# A nanobody against a zebrafish Kazal-type inhibitor

Our target is serine peptidase inhibitor, Kazal type 2, tandem duplicate 5, from Danio rerio. The site combines short helical stretches with loops, mixing greasy side chains, charges and exposed backbone. Every structure and outcome here comes from a computational model, plausible but untested by experiment.

The target sequence: MLAQIVLLLCLSVMATADDDCPLVPNCSRYHLPYCTKEHMPVCGTDGITYANECDLCAKMFEEKRNIILISKRGEC

The starting nanobody, numbered sequentially rather than by an antibody scheme: QVQLQESGGGLVQAGGSLRLSCKASGIILEDYMVTWYRQAPGKERELVALIWGEGLTYTVDSVKGRFTISRDNVQNTVYLEMNNLKPEDTAVYYCNAQKFGAPLDYWGQGTQVTVSS

At the outset, the binder's CDR2 residues Leu50, Trp52, Leu56 and Tyr58 gather around the target's Lys64 to Leu69 loop. In CDR3, Phe100 lies against target Cys27, Leu32, Met60 and Phe61, while Gln98 hydrogen-bonds to the backbone of Pro25, Cys27 and Ser28. We mutate the binder and compare each variant with the working design, the best so far.

## The CDR2 face

We begin with leucine 56 to glutamate, glutamine 98 to leucine and lysine 99 to aspartate. Predicted binding is weaker. The model cannot place this variant reliably, but Leu98 cannot make the glutamine's hydrogen bonds, and Glu56 puts a charge where leucine met target Arg65, Asn66 and Ile67.

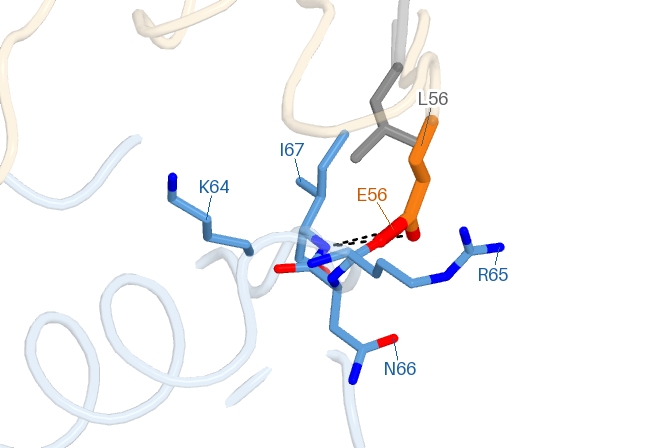
Leucine 56 to glutamate near target Lys64 to Ile67, with the old side chain gray, the new one orange and the target's residues blue. The close-ups each come from a single predicted structure, whose polar contacts are dashed; a bond that most other predictions lack is treated as absent in the text.

Now take leucine 56 to tryptophan alone. The predicted effect is negative. No dependable pose emerges; perhaps the rigid ring fits the target's loop less well than leucine does.

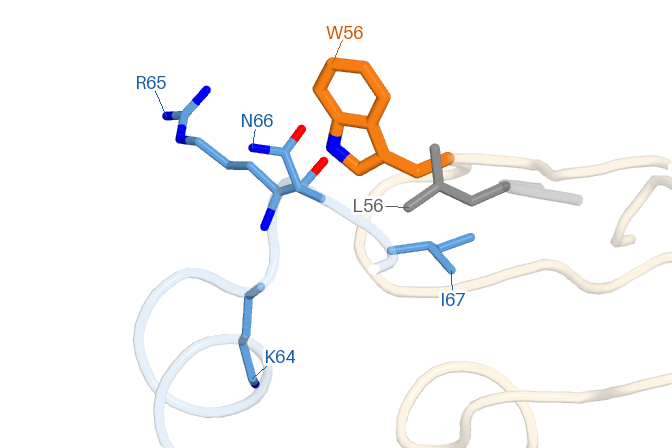
Leucine 56 to tryptophan near target Lys64 to Ile67.

Leucine 56 to isoleucine, tyrosine 58 to arginine and glycine 101 to arginine are together expected to reduce affinity. The new arrangement is uncertain. We do give up Tyr58, which packs against target Pro22 and Leu69 and hydrogen-bonds to the backbone of Asp19.

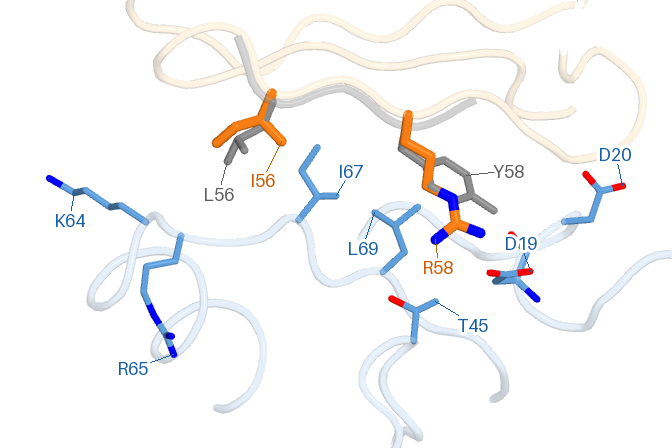
Tyrosine 58 to arginine and leucine 56 to isoleucine, overlaid on the earlier pose near target Asp19, Arg65, Ile67 and Leu69.

With leucine 56 to glutamate, tyrosine 58 to proline and aspartate 105 to lysine, predicted binding weakens. There is no trustworthy complex to inspect, though proline both removes the ring and could distort the binder's strand.

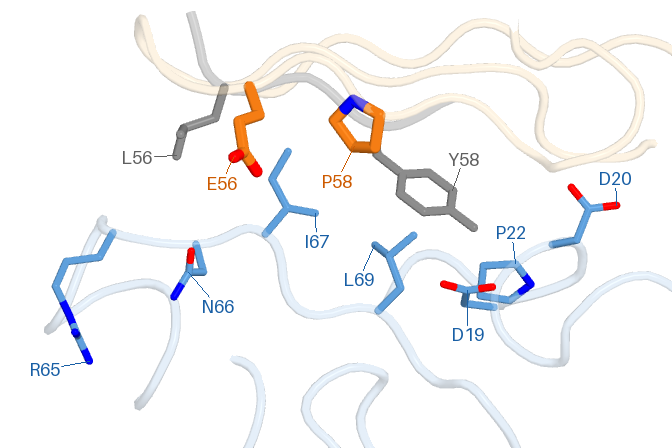
Leucine 56 to glutamate and tyrosine 58 to proline, overlaid on the earlier pose near target Pro22, Arg65, Ile67 and Leu69.

Next comes tryptophan 52 to leucine, which is expected to enhance affinity. The smaller side chain keeps target Met60 and Ile67, trades Lys64 for Phe61, and the whole pose shifts. That resettling may explain the gain. Leu52 enters the working design.

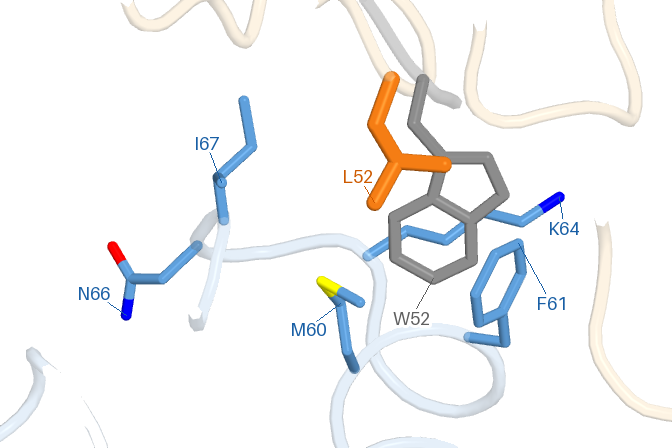
Tryptophan 52 to leucine among target Met60, Phe61, Lys64 and Ile67.

## CDR3 and the hydrophobic patches

We combine phenylalanine 100 to leucine, glycine 101 to isoleucine and aspartate 105 to threonine. The predicted effect is negative. In the shifted pose, Phe100 reaches target Tyr30, Leu32, Cys35, Cys54, Ala58 and Phe61. The variant finds no reliable position, so we cannot say which mutation is responsible.

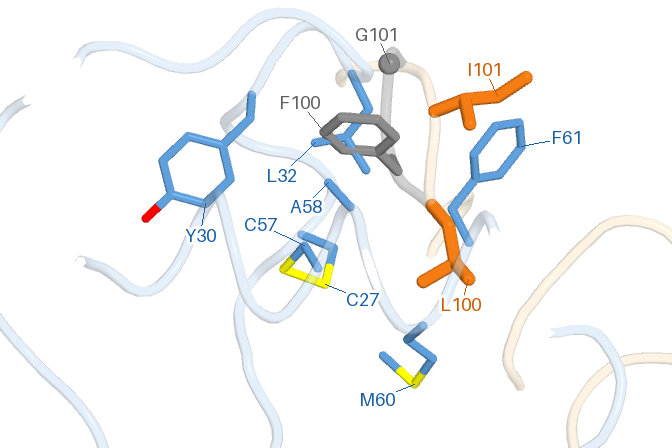
Phenylalanine 100 to leucine and glycine 101 to isoleucine near target Cys27, Tyr30, Leu32 and Phe61.

What about tyrosine 58 to lysine by itself? Predicted binding is much weaker. The ring was covering target Pro22, Ile67 and Leu69. Although the new pose is unresolved, a thin, charged chain is probably a poor cover for that nonpolar surface.

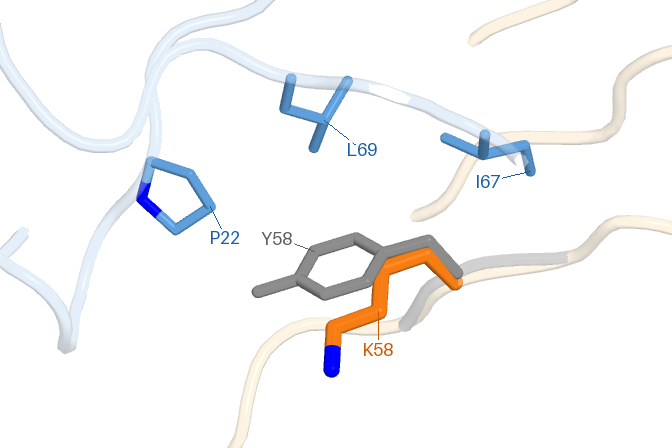
Tyrosine 58 to lysine, overlaid on the earlier pose near target Pro22, Ile67 and Leu69.

Leucine 50 to tryptophan, glycine 101 to proline and aspartate 105 to proline are expected to reduce affinity sharply. The model settles on no pose. Tryptophan may crowd target Ile67 and Leu69, and the prolines may disrupt CDR3, where the backbone of Asp105 was hydrogen-bonded to target Ser28.

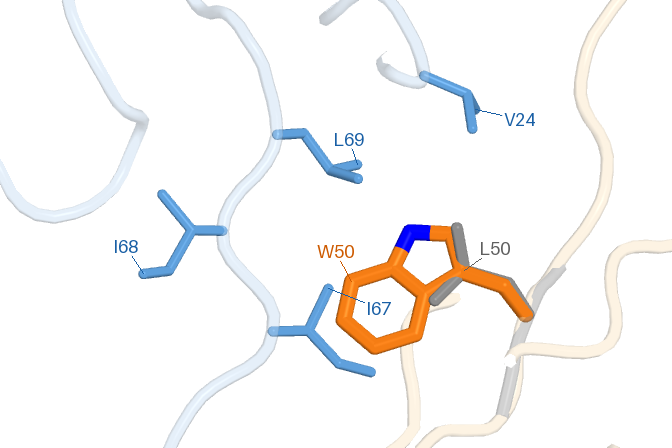
Leucine 50 to tryptophan, overlaid on the earlier pose near target Val24, Ile67 and Leu69.

Lysine 99 to arginine with phenylalanine 100 to leucine leaves predicted binding essentially unchanged. Position 99 leaves target Phe61 and only grazes Cys27 and Ser28, while Leu100 retains Leu32 and Phe61. Apparently the aromatic ring is dispensable here. We keep the working design.

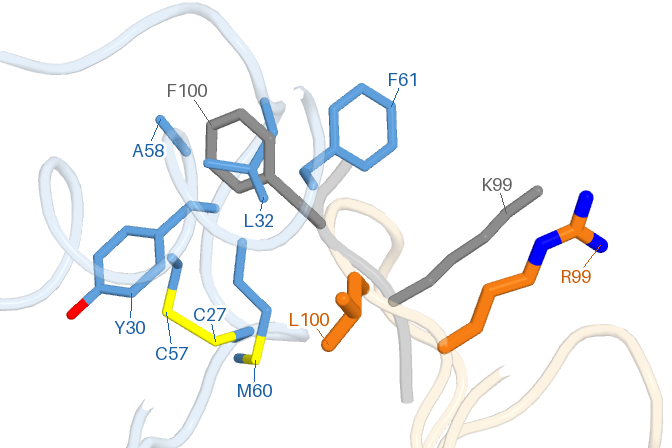
Phenylalanine 100 to leucine and lysine 99 to arginine near target Cys27, Leu32 and Phe61.

Pair phenylalanine 100 to leucine with aspartate 105 to asparagine instead, and predicted binding is much stronger. Leu100 now rests on target Cys27, Met60 and Phe61. Asn105 hydrogen-bonds to Ser28 through its side chain, where aspartate used its backbone. The neutral amide may suit this polar spot, though neither mutation is tested alone. Both go forward.

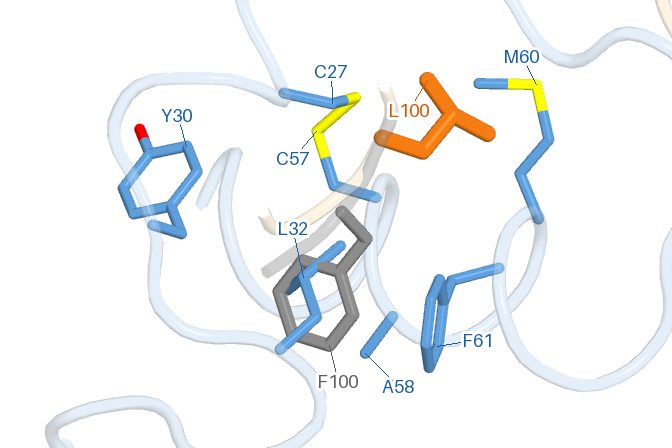
Phenylalanine 100 to leucine among target Cys27, Leu32, Met60 and Phe61.

For leucine 50 to histidine with lysine 99 to glutamine, the predicted effect is strongly negative. Leu50 was nestled against target Val24, Ile67 and Leu69, whereas Lys99 hardly met the target. That makes the polar histidine the likelier cause, but we have no credible pose to check.

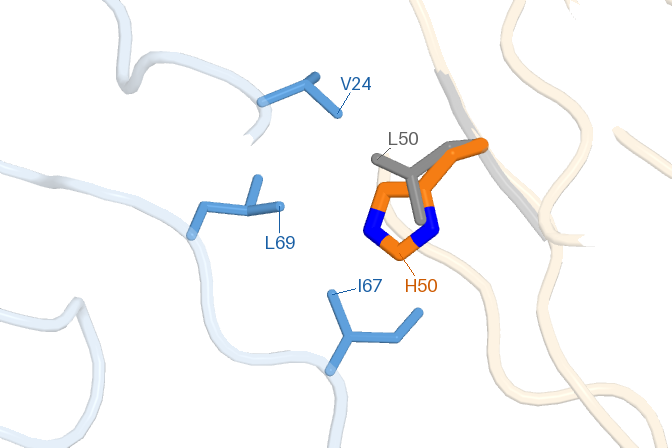
Leucine 50 to histidine, overlaid on the earlier pose near target Val24, Ile67 and Leu69.

## Across CDR2 and CDR3

We now change leucine 52 to tryptophan, leucine 56 to methionine and leucine 104 to alanine. Together they are expected to enhance affinity. The restored Trp52 lies against target Lys64 and Ile67, leaving Met60, which the binder's Met33 picks up. Flexible Met56 keeps Arg65 and Ile67 but releases Asn66, and Ala104, like the leucine, only brushes Ser28. The best residue at 52 may therefore depend on the rest of the interface. All three join the working design.

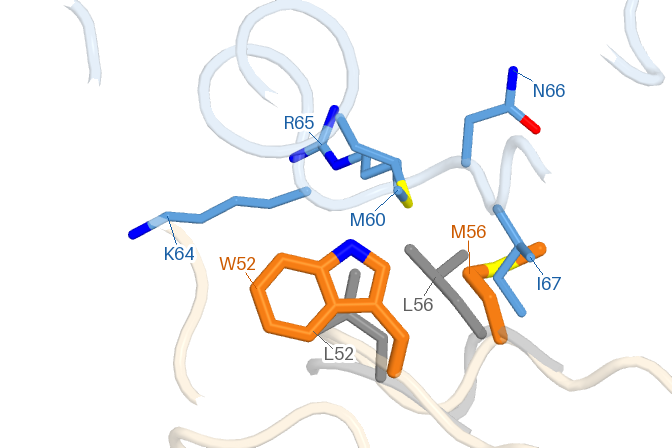
Leucine 56 to methionine and leucine 52 to tryptophan near target Met60, Lys64, Arg65 and Ile67.

Glycine 53 to serine, threonine 57 to leucine and leucine 100 to phenylalanine make predicted binding far weaker. Phe100 adds target Leu32, and Met56 gains Lys64 and Asn66. But Ser53 loses glycine's faint touch on Lys64, Leu57 still only skims Ile67, and the binder's Met33 and Tyr58 let go of Met60 and Ile67, respectively. The new contacts seemingly do not repay those losses.

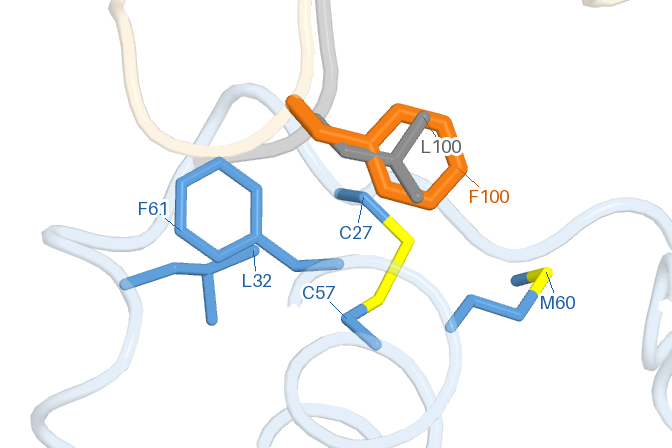
Leucine 100 to phenylalanine among target Cys27, Leu32, Met60 and Phe61.

The predicted effect of leucine 50 to arginine, tyrosine 58 to phenylalanine and alanine 104 to aspartate is strongly negative. No clear pose results. A charge facing target Val24, Ile67 and Leu69 could be costly, so we cannot judge the tyrosine's hydroxyl from this variant.

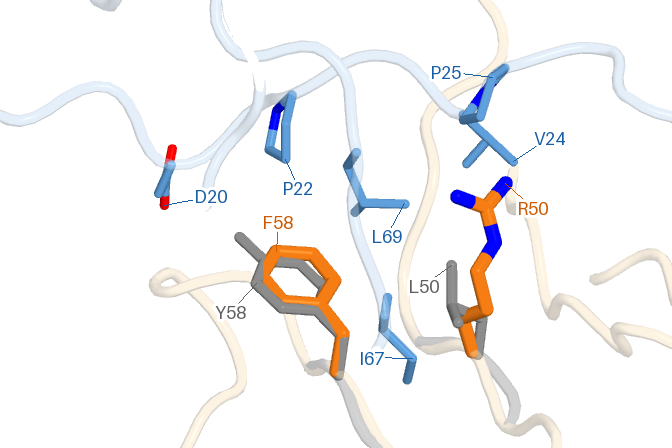
Tyrosine 58 to phenylalanine and leucine 50 to arginine, overlaid on the earlier pose near target Pro22, Val24, Ile67 and Leu69.

With tryptophan 52 to tyrosine, leucine 100 to methionine and asparagine 105 to aspartate, predicted binding is weaker. Tyr52 adds packing and a hydrogen bond to the backbone of target Met60. However, Met100 loses Phe61 and Asp105 gives up the hydrogen bond to Ser28, which may outweigh that gain.

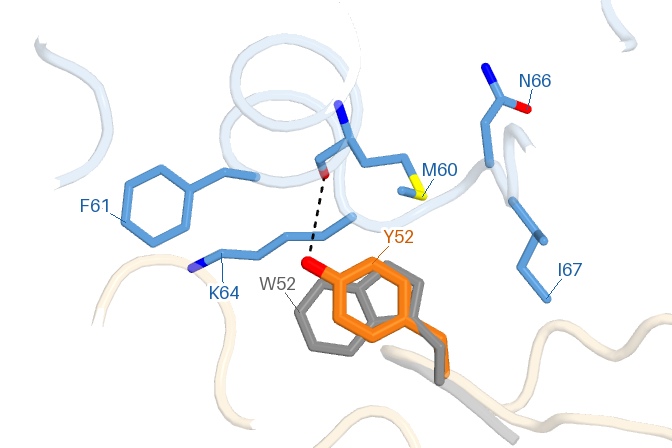
Tryptophan 52 to tyrosine near target Met60, Lys64 and Ile67.

Methionine 56 to tryptophan with tyrosine 58 to leucine is expected to reduce affinity greatly. Trp56 keeps its neighbors and even hydrogen-bonds to the backbone of target Arg65. Yet Leu58 no longer reaches Pro22, and the binder's Leu50 slips off Leu69, suggesting a looser hydrophobic patch.

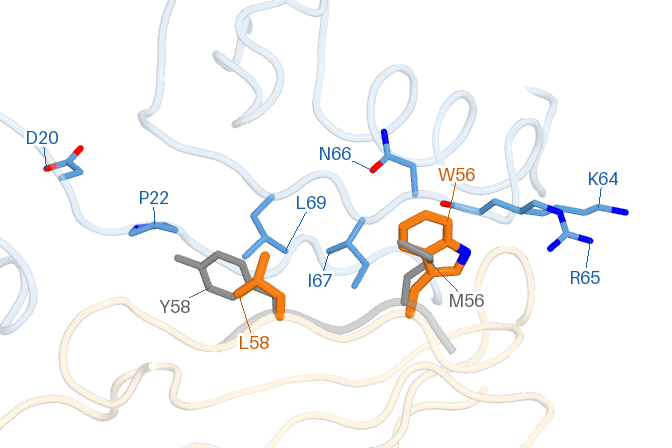
Methionine 56 to tryptophan and tyrosine 58 to leucine near target Pro22, Arg65, Ile67 and Leu69.

Consider glycine 101 to serine alone. Predicted binding is much weaker. Glycine makes a backbone-to-backbone hydrogen bond with target Cys27; serine loses it and lies against Phe61 instead. Even a small side chain seems to prevent this close approach.

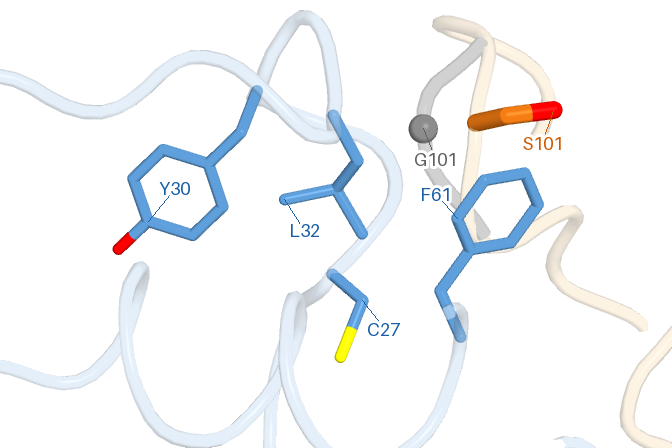
Glycine 101 to serine near target Cys27, Tyr30 and Phe61.

Leucine 50 to proline with tyrosine 58 to isoleucine has a strongly negative predicted effect. Both still touch target Ile67 and Leu69, but Pro50 loses Val24 and Ile58 loses Pro22. Being nonpolar is apparently not enough without the reach to span the patch.

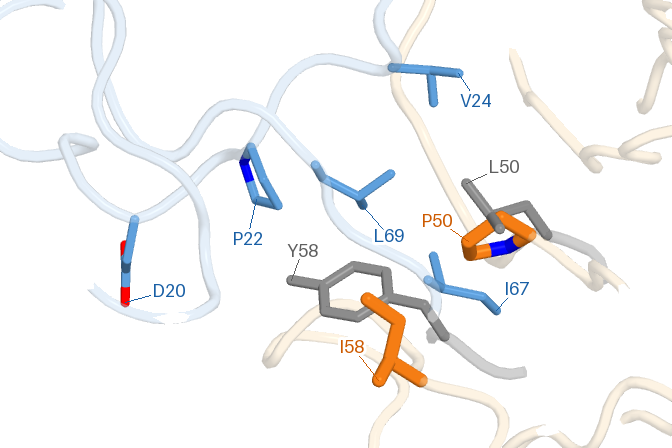
Tyrosine 58 to isoleucine and leucine 50 to proline near target Pro22, Val24, Ile67 and Leu69.

## What this target wants

The best design overall carries Met56, Leu100, Ala104 and Asn105, with Trp52 back as it began. Its modelled interface is confident, and its predicted binding is much stronger than at the start.

Its sequence: QVQLQESGGGLVQAGGSLRLSCKASGIILEDYMVTWYRQAPGKERELVALIWGEGMTYTVDSVKGRFTISRDNVQNTVYLEMNNLKPEDTAVYYCNAQKLGAPANYWGQGTQVTVSS

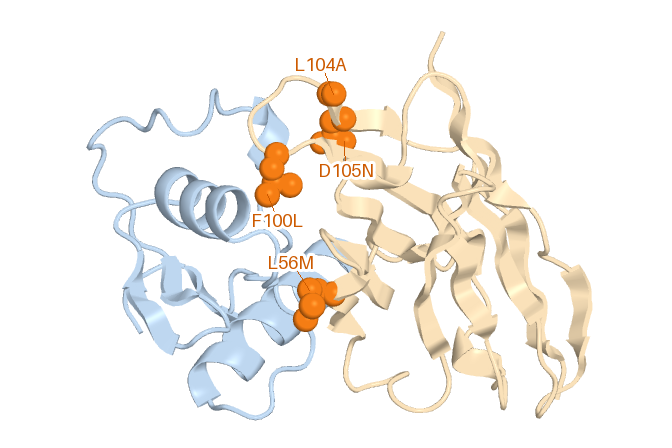
The final complex, target pale blue and binder pale orange, with side chains that differ from the start as orange spheres.

The predictions favor broad nonpolar cover over target Pro22, Val24, Ile67 and Leu69, supplied by the binder's Leu47, Leu50 and Tyr58. Beside them, they favor a hydrophobic residue at 52, tryptophan in the final context, and a pliable one such as methionine at 56.

In CDR3, they favor leucine at 100 against target Cys27, Met60 and Phe61, with the binder's Met33 also covering Met60. Hydrogen bonds complete the fit: Gln98 to the target backbone, Gly101 to Cys27 and Asn105 to Ser28.

The clearest things to avoid, each tested alone, are tryptophan at 56, lysine at 58 and even a side chain as small as serine's at 101. With less certainty, since those mutations came in groups, the predictions also disfavor polar, bulky or proline replacements at 50 and shorter side chains at 58.